# Designing a nanobody against a Lentzea DUF3558 protein

The target is a DUF3558 domain-containing protein from Lentzea: MRITLLAAAFLLAACTSEPEASPQAPAPQTTVEQPPGKGPNCANANSSVVGKALGLRLQGQQETVDKTVTTCTYVGSGMPVEVRFTTNATAASFAKGKPEKAKAIEGFHDEAYEATAGGAETAQHTVAARKGKTQIEVMSPAGVEPSKKLISDLFGRI

The starting nanobody, numbered sequentially along its chain: QVQLQESGGGLVQAGDSLRLSCTTSGSTSGIFVVGWFRQAPGEEREFGASIVNYGFIDYADSVKGRFTISRDNAKNTVYLQMNSLKAEDTAVYYCAAHVRIGPGSMGYTRYWGQGTQVTVSS

The two are predicted to dock like this:
């Protein structure tokens, strides 16, 4: 009679499952499995994208997020390369972050500059631009023009 | 400030091995990457190998499989083990360190050692 099968459905077999074999449901894994979306993240600025634009072989991508600032760090030929996104940027905050000896880049997004960074040798250049409330900075050994192209491409991706 | 001192260069025969050392001193906690570069007479300085503070290692194609970079953090020393040396490996070998400028700042200061000569004769 099928009524006795209800007792089998009460089998508690699930209750006899292996003791600590079931790890304790780490809640985070079920909530944050979406693919990388739009916005300022290093998946949108992966080492292949950035390296191709800059003419550099980049590896070792590392993402650091601090409030509205996302920094992507790479290594190419023993040199660090960085891409930094800032949201909620303004003309005032962009001006405050500008190095004293920066040179303006005219006609490139809302405002932009280039600057030399590094120690006794000029090993790296920074190019920065703001478009609306988004600021993108690129620091690399590449020249100004590859960095400008990268910045424009990145504005389109995020 | 960071100072770098190379050692271990010399004259060897093709097929020999040599180990270079790069000892860092000064304010070393901000070092992000240490690399070995080399410059043959009349040529531009070229990348050889690097090690990042979190352990990522890279090599130029010309040395991959023959050179091994490693480090000893207790001694503030980065090593370049060079095996199966060829005449084309003859160069001055420089180490360089890239040090983060400061908290919240973007960018690095690069420091060079004075170099150590490696000469490979046939």
């Amino acid at each position: 009679m099928r009524i006795t099968l209800l007792a089998a459905a009460f089998l508690l077999a699930a209750c006899t499952s292996e003791p600590e074999a079931s790890p304790q449901a780490p809640a985070p894994q079920t909530t944050v499995e979406q693919p990388p979306g739009k916005g300022p993240n290093c998946a949108n600025a992966n080492s292949s994208v950035v390296g191709k634009a800059l003419g550099l072989r980049l590896q070792g991508q590392q993402e650091t997020v601090d409030k509205t600032v996302t920094t992507c760090t790479y290594v190419g030929s023993g040199m660090p390369v960085e891409v930094r996104f800032t949201t909620n940027a303004t003309a005032a905050s962009f001006a405050k972050g500008k190095p004293e000896k920066a040179k303006a880049i005219e006609g490139f997004h809302d405002e932009a500059y280039e600057a030399t960074a590094g120690g006794a040798e000029t090993a790296q250049h920074t190019v920065a631009a703001r478009k609306g409330k988004t600021q993108i900075e690129v620091m690399s050994p590449a020249g100004v023009e590859p960095s400008k192209k990268l910045i424009s491409d990145l504005f389109g991706r995020i | 400030q960071v100072q770098l001192q190379e050692s271990g260069g010399g004259l060897v025969q093709a097929g020999d091995s040599l180990r270079l050392s790069c000892t860092t001193s000064g304010s070393t906690s901000g070092i992000f990457v240490v690399g070995w570069f080399r410059q043959a007479p009349g040529e531009e300085r070229e990348f050889g190998a690097s090690i990042v503070n979190y352990g990522f290692i890279d090599y130029a194609d010309s040395v991959k499989g023959r050179f091994t970079i490693s480090r000893d953090n207790a001694k503030n020393t980065v090593y370049l083990q060079m095996n199966s040396l060829k005449a084309e490996d003859t160069a001055v070998y420089y180490c360089a360190a890239h040090v983060r400028i400061g908290p919240g700042s973007m960018g690095y200061t690069r420091y060079w050692g004075q170099g150590t000569q490696v000469t490979v004769s046939s």

All structures and outcomes here are computed predictions, and none rests on a binding measurement.

## Round 1: V52E and M106D

What happens when V52E in CDR2 and M106D in CDR3 replace hydrophobic side chains with acids? The pair is computed to be strongly unfavorable. Originally, V52 rests on target V75, and M106 lies across target E82, V83, R84, E137 and M139. The variant has no reliable pose, plausibly because both packing sites suffer and D106 would sit near target acids.

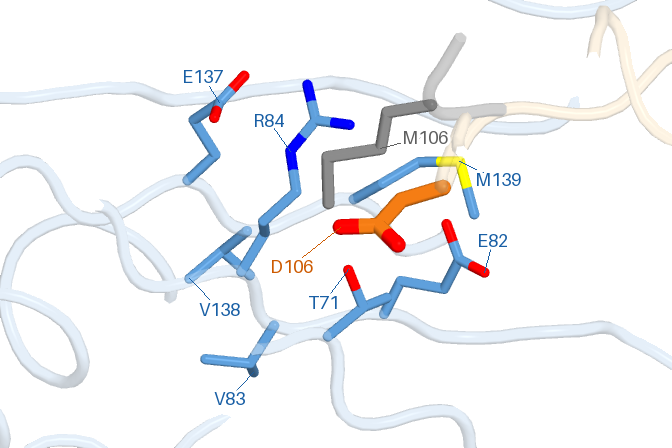
M106D overlaid on the earlier pose near target E82, R84, E137 and M139, with the old side chain gray, the new one orange and target residues blue. Each close-up shows one of several predicted models, with close polar atoms joined by dashes; only those that persist from model to model count as bonds in the text.

## Round 2: S50I and Y59H

How does CDR2 take S50I with Y59H? This variant is expected to be a weaker binder. I50 packs against target V75 and G78, which serine only grazed, while H59 gives up tyrosine's faint contact with target R57. The binder's H98 loses its hold on target G78 and M79, so the added bulk may disturb neighboring contacts.

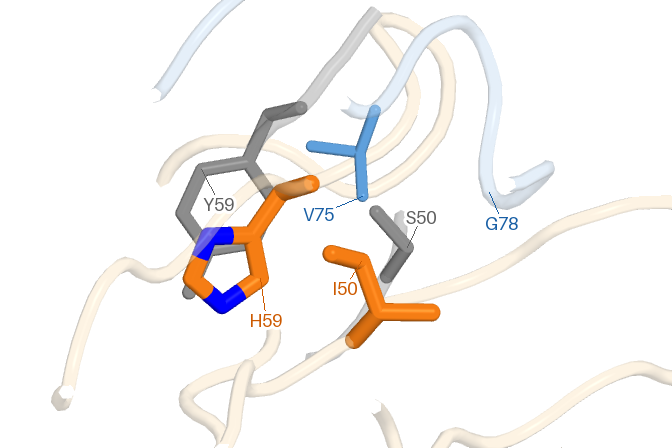
S50I and Y59H with target V75 and G78.

## Round 3: F56I and Y108E

What follows from exchanging two aromatics, through F56I in CDR2 and Y108E in CDR3? A much weaker binder is expected. I56 keeps contact with target Q59 and adds G60. However, Y108 covered target P80, E82 and M139 and hydrogen-bonded to E82, whereas E108 merely brushes T122, and the pose shifts. Swapping a ring for an acid beside target E82 is the likelier cause.

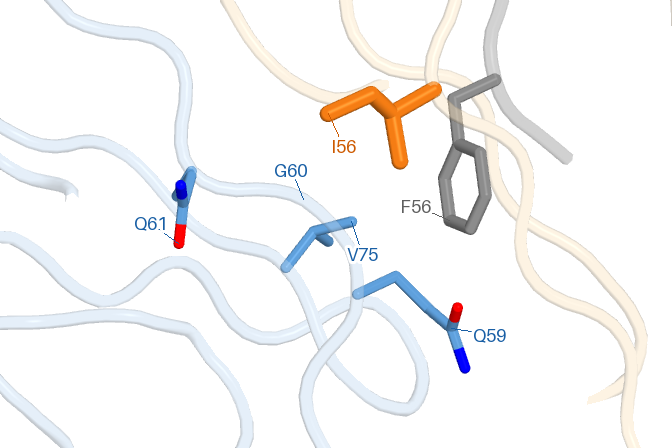
F56I with target Q59, G60 and V75.

## Round 4: V52T and D58E

Do the modest CDR2 mutations V52T and D58E matter? Together they are computed to be favorable, and this becomes the best design so far. T52 packs on target V75 as valine did. D58 formed a salt bridge with target R57; the longer E58 instead lies against G76 and hydrogen-bonds to the backbone of S77 and G78. A carboxylate suits exposed backbone NH groups, which may explain the gain. The binder's Y108 also gains a backbone hydrogen bond to target Q124.

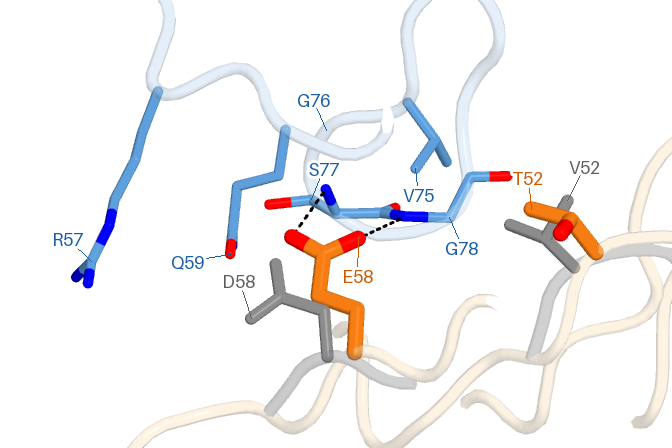
D58E and V52T with target R57 and V75 through G78.

## Round 5: Y54F and Y108F

What if Y54F in CDR2 and Y108F remove two hydroxyls? The computed effect is neutral, so neither is kept. F54 stays on target Q62 but loses tyrosine's contact with G60, including a backbone hydrogen bond. F108 drops the hydrogen bond to target E82 while retaining its packing. Both hydroxyls appear dispensable.

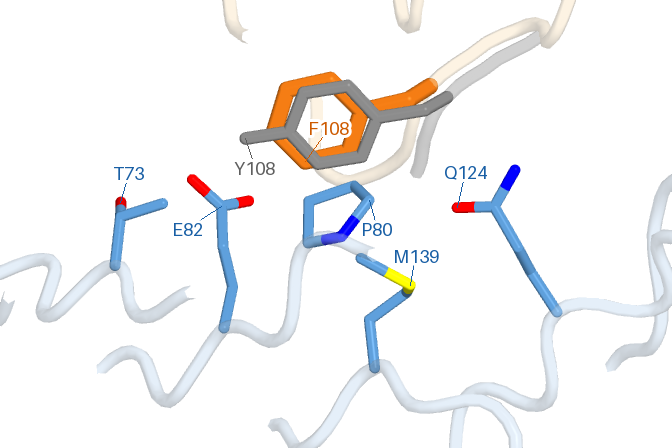
Y108F with target P80, E82 and M139.

## Round 6: R100K and Y108F

And if Y108F comes with R100K in CDR3? Binding is expected to stay about the same. Lysine preserves arginine's salt bridge with target E82. F108 again packs without bonding to that acid, which gains a hydrogen bond from the backbone of the binder's G107.

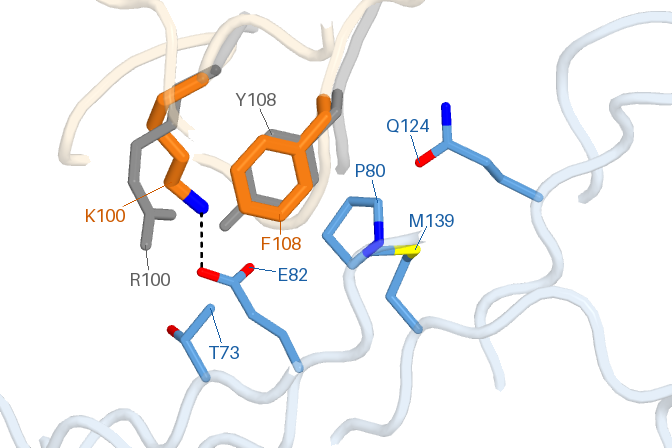
Y108F and R100K with target T73, P80 and E82.

## Round 7: V33P and Y108W

What comes of V33P in CDR1 alongside Y108W? The combination is computed to be unfavorable. P33 presses on target P80, which valine hardly reached. W108 retains target P80 and M139 but loses tyrosine's contacts with E82, and the binder's H98 leaves target M79. The larger ring may fit poorly, or proline may strain CDR1.

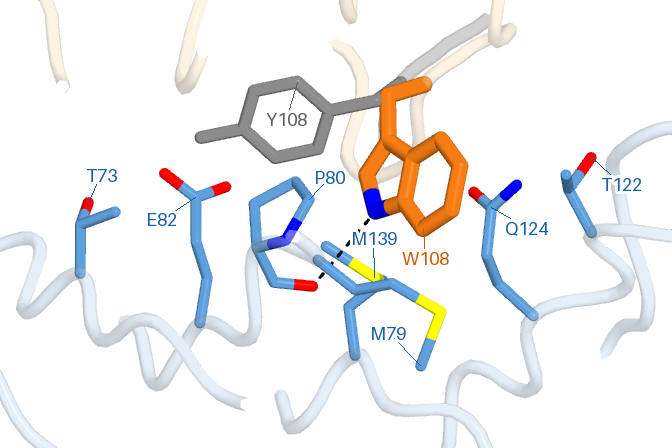
Y108W with target P80, E82 and M139.

## Round 8: Y108D and R110G

How does CDR3 respond to Y108D with R110G? The variant is expected to bind far more weakly, and no dependable pose emerges. Gone are the ring over target P80, E82 and M139 and the arginine that lay against M79 and T122. As in round 3, an acid at 108 could be repelled by target E82, though the glycine may also contribute.

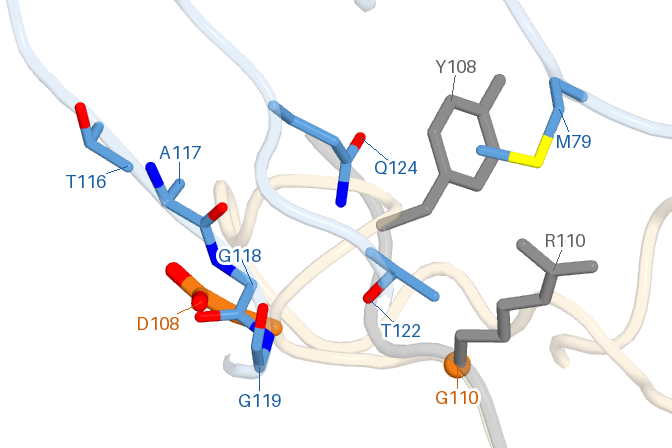
Y108D and R110G overlaid on the earlier pose near target M79, T122 and Q124.

## Round 9: V33I and R100K

Does pairing V33I with R100K change anything? Expected binding barely moves. I33 packs on target V75 and G78, where valine was marginal, and K100 keeps the bridge to E82. The binder's F32 also reaches V75, but its T52 and F56 leave that residue and H98 loses its bond to target G78. Gains and losses seem to cancel.

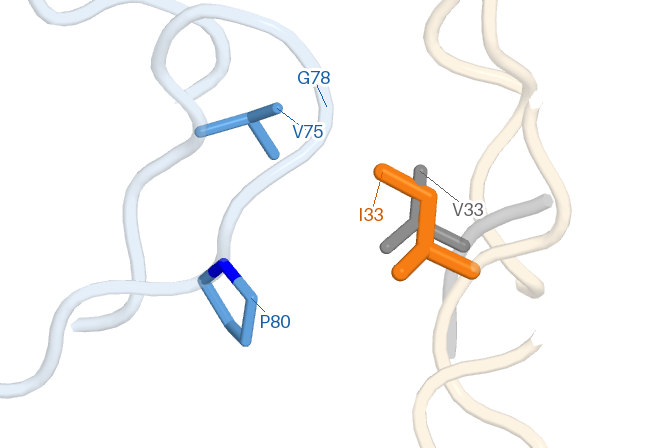
V33I with target V75, G78 and P80.

## Round 10: M106R and Y108H

What do the polar replacements M106R and Y108H do in CDR3? They are computed to be roughly neutral. R106 trades methionine's broad packing for a salt bridge with target E137, perhaps offset by the positive R84 nearby. H108 loses target P80 but still bonds to E82 and packs on M139, so a smaller ring appears workable.

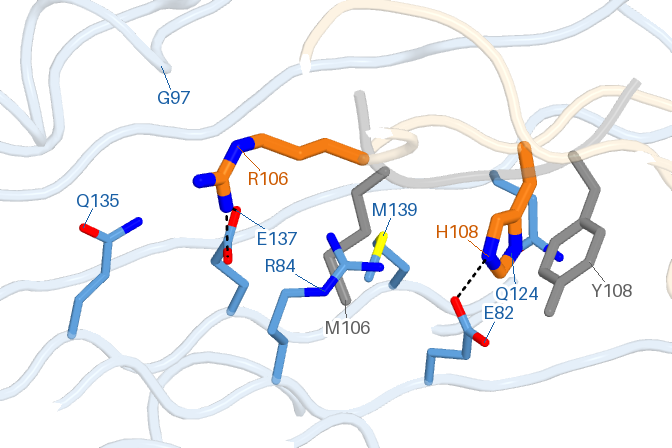
M106R and Y108H with target E82, R84, E137 and M139.

## Round 11: V33T and R100D

What about V33T together with the charge reversal R100D? Little change in binding is expected. T33 is as peripheral as valine, and the binder's T52 slips off target V75. D100 loses the salt bridge with target E82 and finds no lasting partner, suggesting that this bridge contributes little.

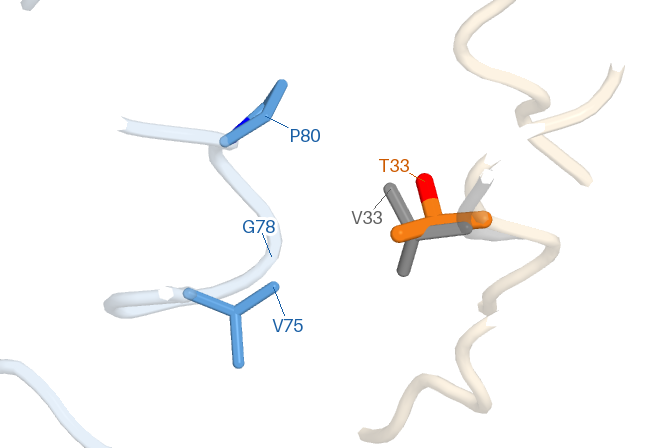
V33T with target V75, G78 and P80.

## Round 12: E58K and G107A

Where do E58K in CDR2 and G107A in CDR3 lead? The result is computed to be highly unfavorable, with no trustworthy pose. Lysine cannot accept the hydrogen bonds E58 made with the backbone of target S77 and G78. G107 only skimmed target E82, Q124 and M139, but a methyl group could restrict the loop. Either mutation could be responsible.

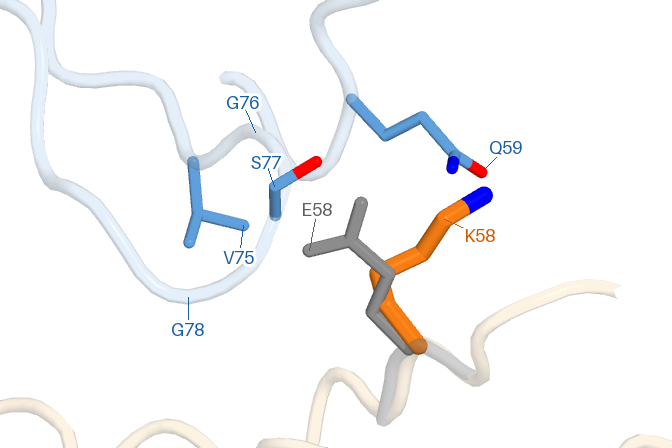
E58K overlaid on the earlier pose near target G76, S77 and G78.

## Round 13: H98Y and M106L

How does CDR3 fare with H98Y and M106L? The variant is expected to bind about as well as the best design so far. Y98 keeps histidine's packing on target M79 and P80 without the bond to G78, and L106 covers the same residues as methionine. The binder's Y108 loses its bond to target Q124. Preserved packing may be what counts here.

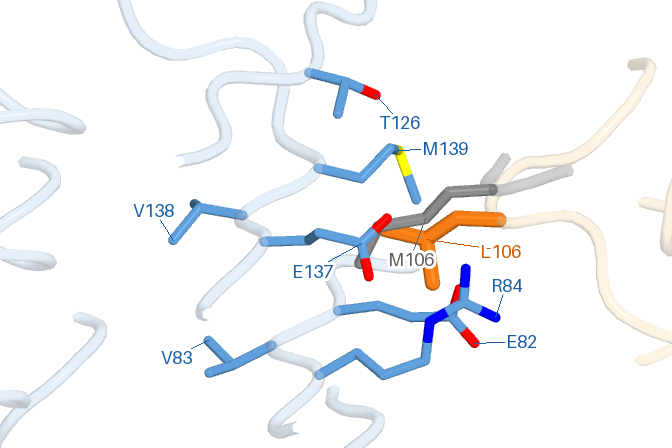
M106L with target E82, R84, E137 and M139.

## Round 14: Y54N and Y108F

What happens when Y54N accompanies Y108F? A stronger binder is expected, and both mutations are carried forward. N54 gives up tyrosine's contact with target G60 but hydrogen-bonds to Q62, as the binder's N53 now does too. F108 adds packing on target T73, and the binder's F32 and F37 gain contacts with target Y74 and G78. Since Y108F appeared in two neutral rounds, amide pairing at Q62 is the likelier explanation, although Y54N is never tried alone.

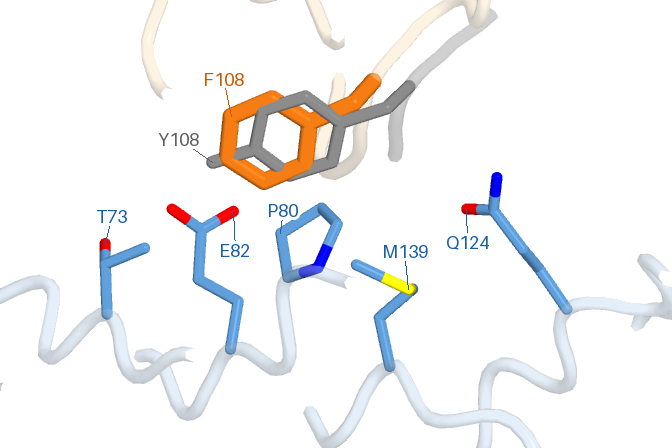
Y108F with target T73, P80, E82 and M139.

## Round 15: V33I and N54I

What is the effect of two isoleucines, V33I and N54I? They are computed to be unfavorable. I33 again packs on target V75 and G78, while the binder's T52 leaves V75 and its F32 trades target Y74 for V75. I54 touches target Q62 but cannot hydrogen-bond, and N53 loses its bond as well. V33I was tolerated in round 9, so the lost polar contacts probably matter more.

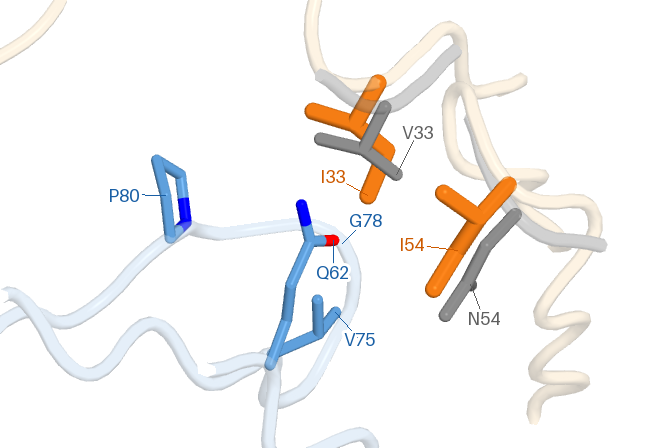
V33I and N54I with target Q62, V75 and G78.

## The final design

The best design overall comes from round 14. It carries V52T, Y54N, D58E and Y108F, has a confidently modelled interface, and is expected to be a much stronger binder than the starting nanobody.

Its sequence is: QVQLQESGGGLVQAGDSLRLSCTTSGSTSGIFVVGWFRQAPGEEREFGASITNNGFIEYADSVKGRFTISRDNAKNTVYLQMNSLKAEDTAVYYCAAHVRIGPGSMGFTRYWGQGTQVTVSS

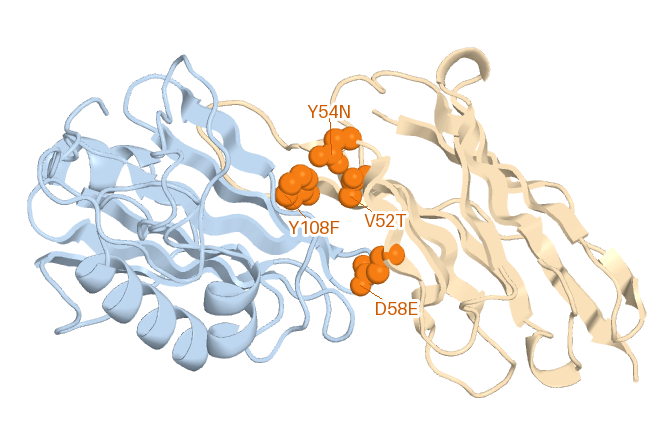
The final complex, with the target pale blue, the binder pale orange and side chains that differ from the start as orange spheres.

## What this target wants

In CDR2, the predictions favor a glutamate at 58 against the backbone of target S77 and G78, asparagines at 53 and 54 bonding to Q62, and a small uncharged residue at 52 beside V75. The binder's F32, F37, F47 and F56 supply the surrounding packing.

In CDR3, they favor a moderately sized ring at 108, such as phenylalanine or tyrosine, over target P80, E82 and M139. Methionine or leucine at 106 covers the adjacent strands, with arginine also tolerated. A ring at 98 and arginine at 110 lie against target M79, while the positive charge at 100 seems optional.

The predictions argue against acids at 52, 106 or 108, lysine at 58, and added bulk at 50. Proline at 33, isoleucine at 54, alanine at 107, tryptophan at 108 and glycine at 110 are also suspect. Each caution comes from paired mutations, so individual blame remains an inference.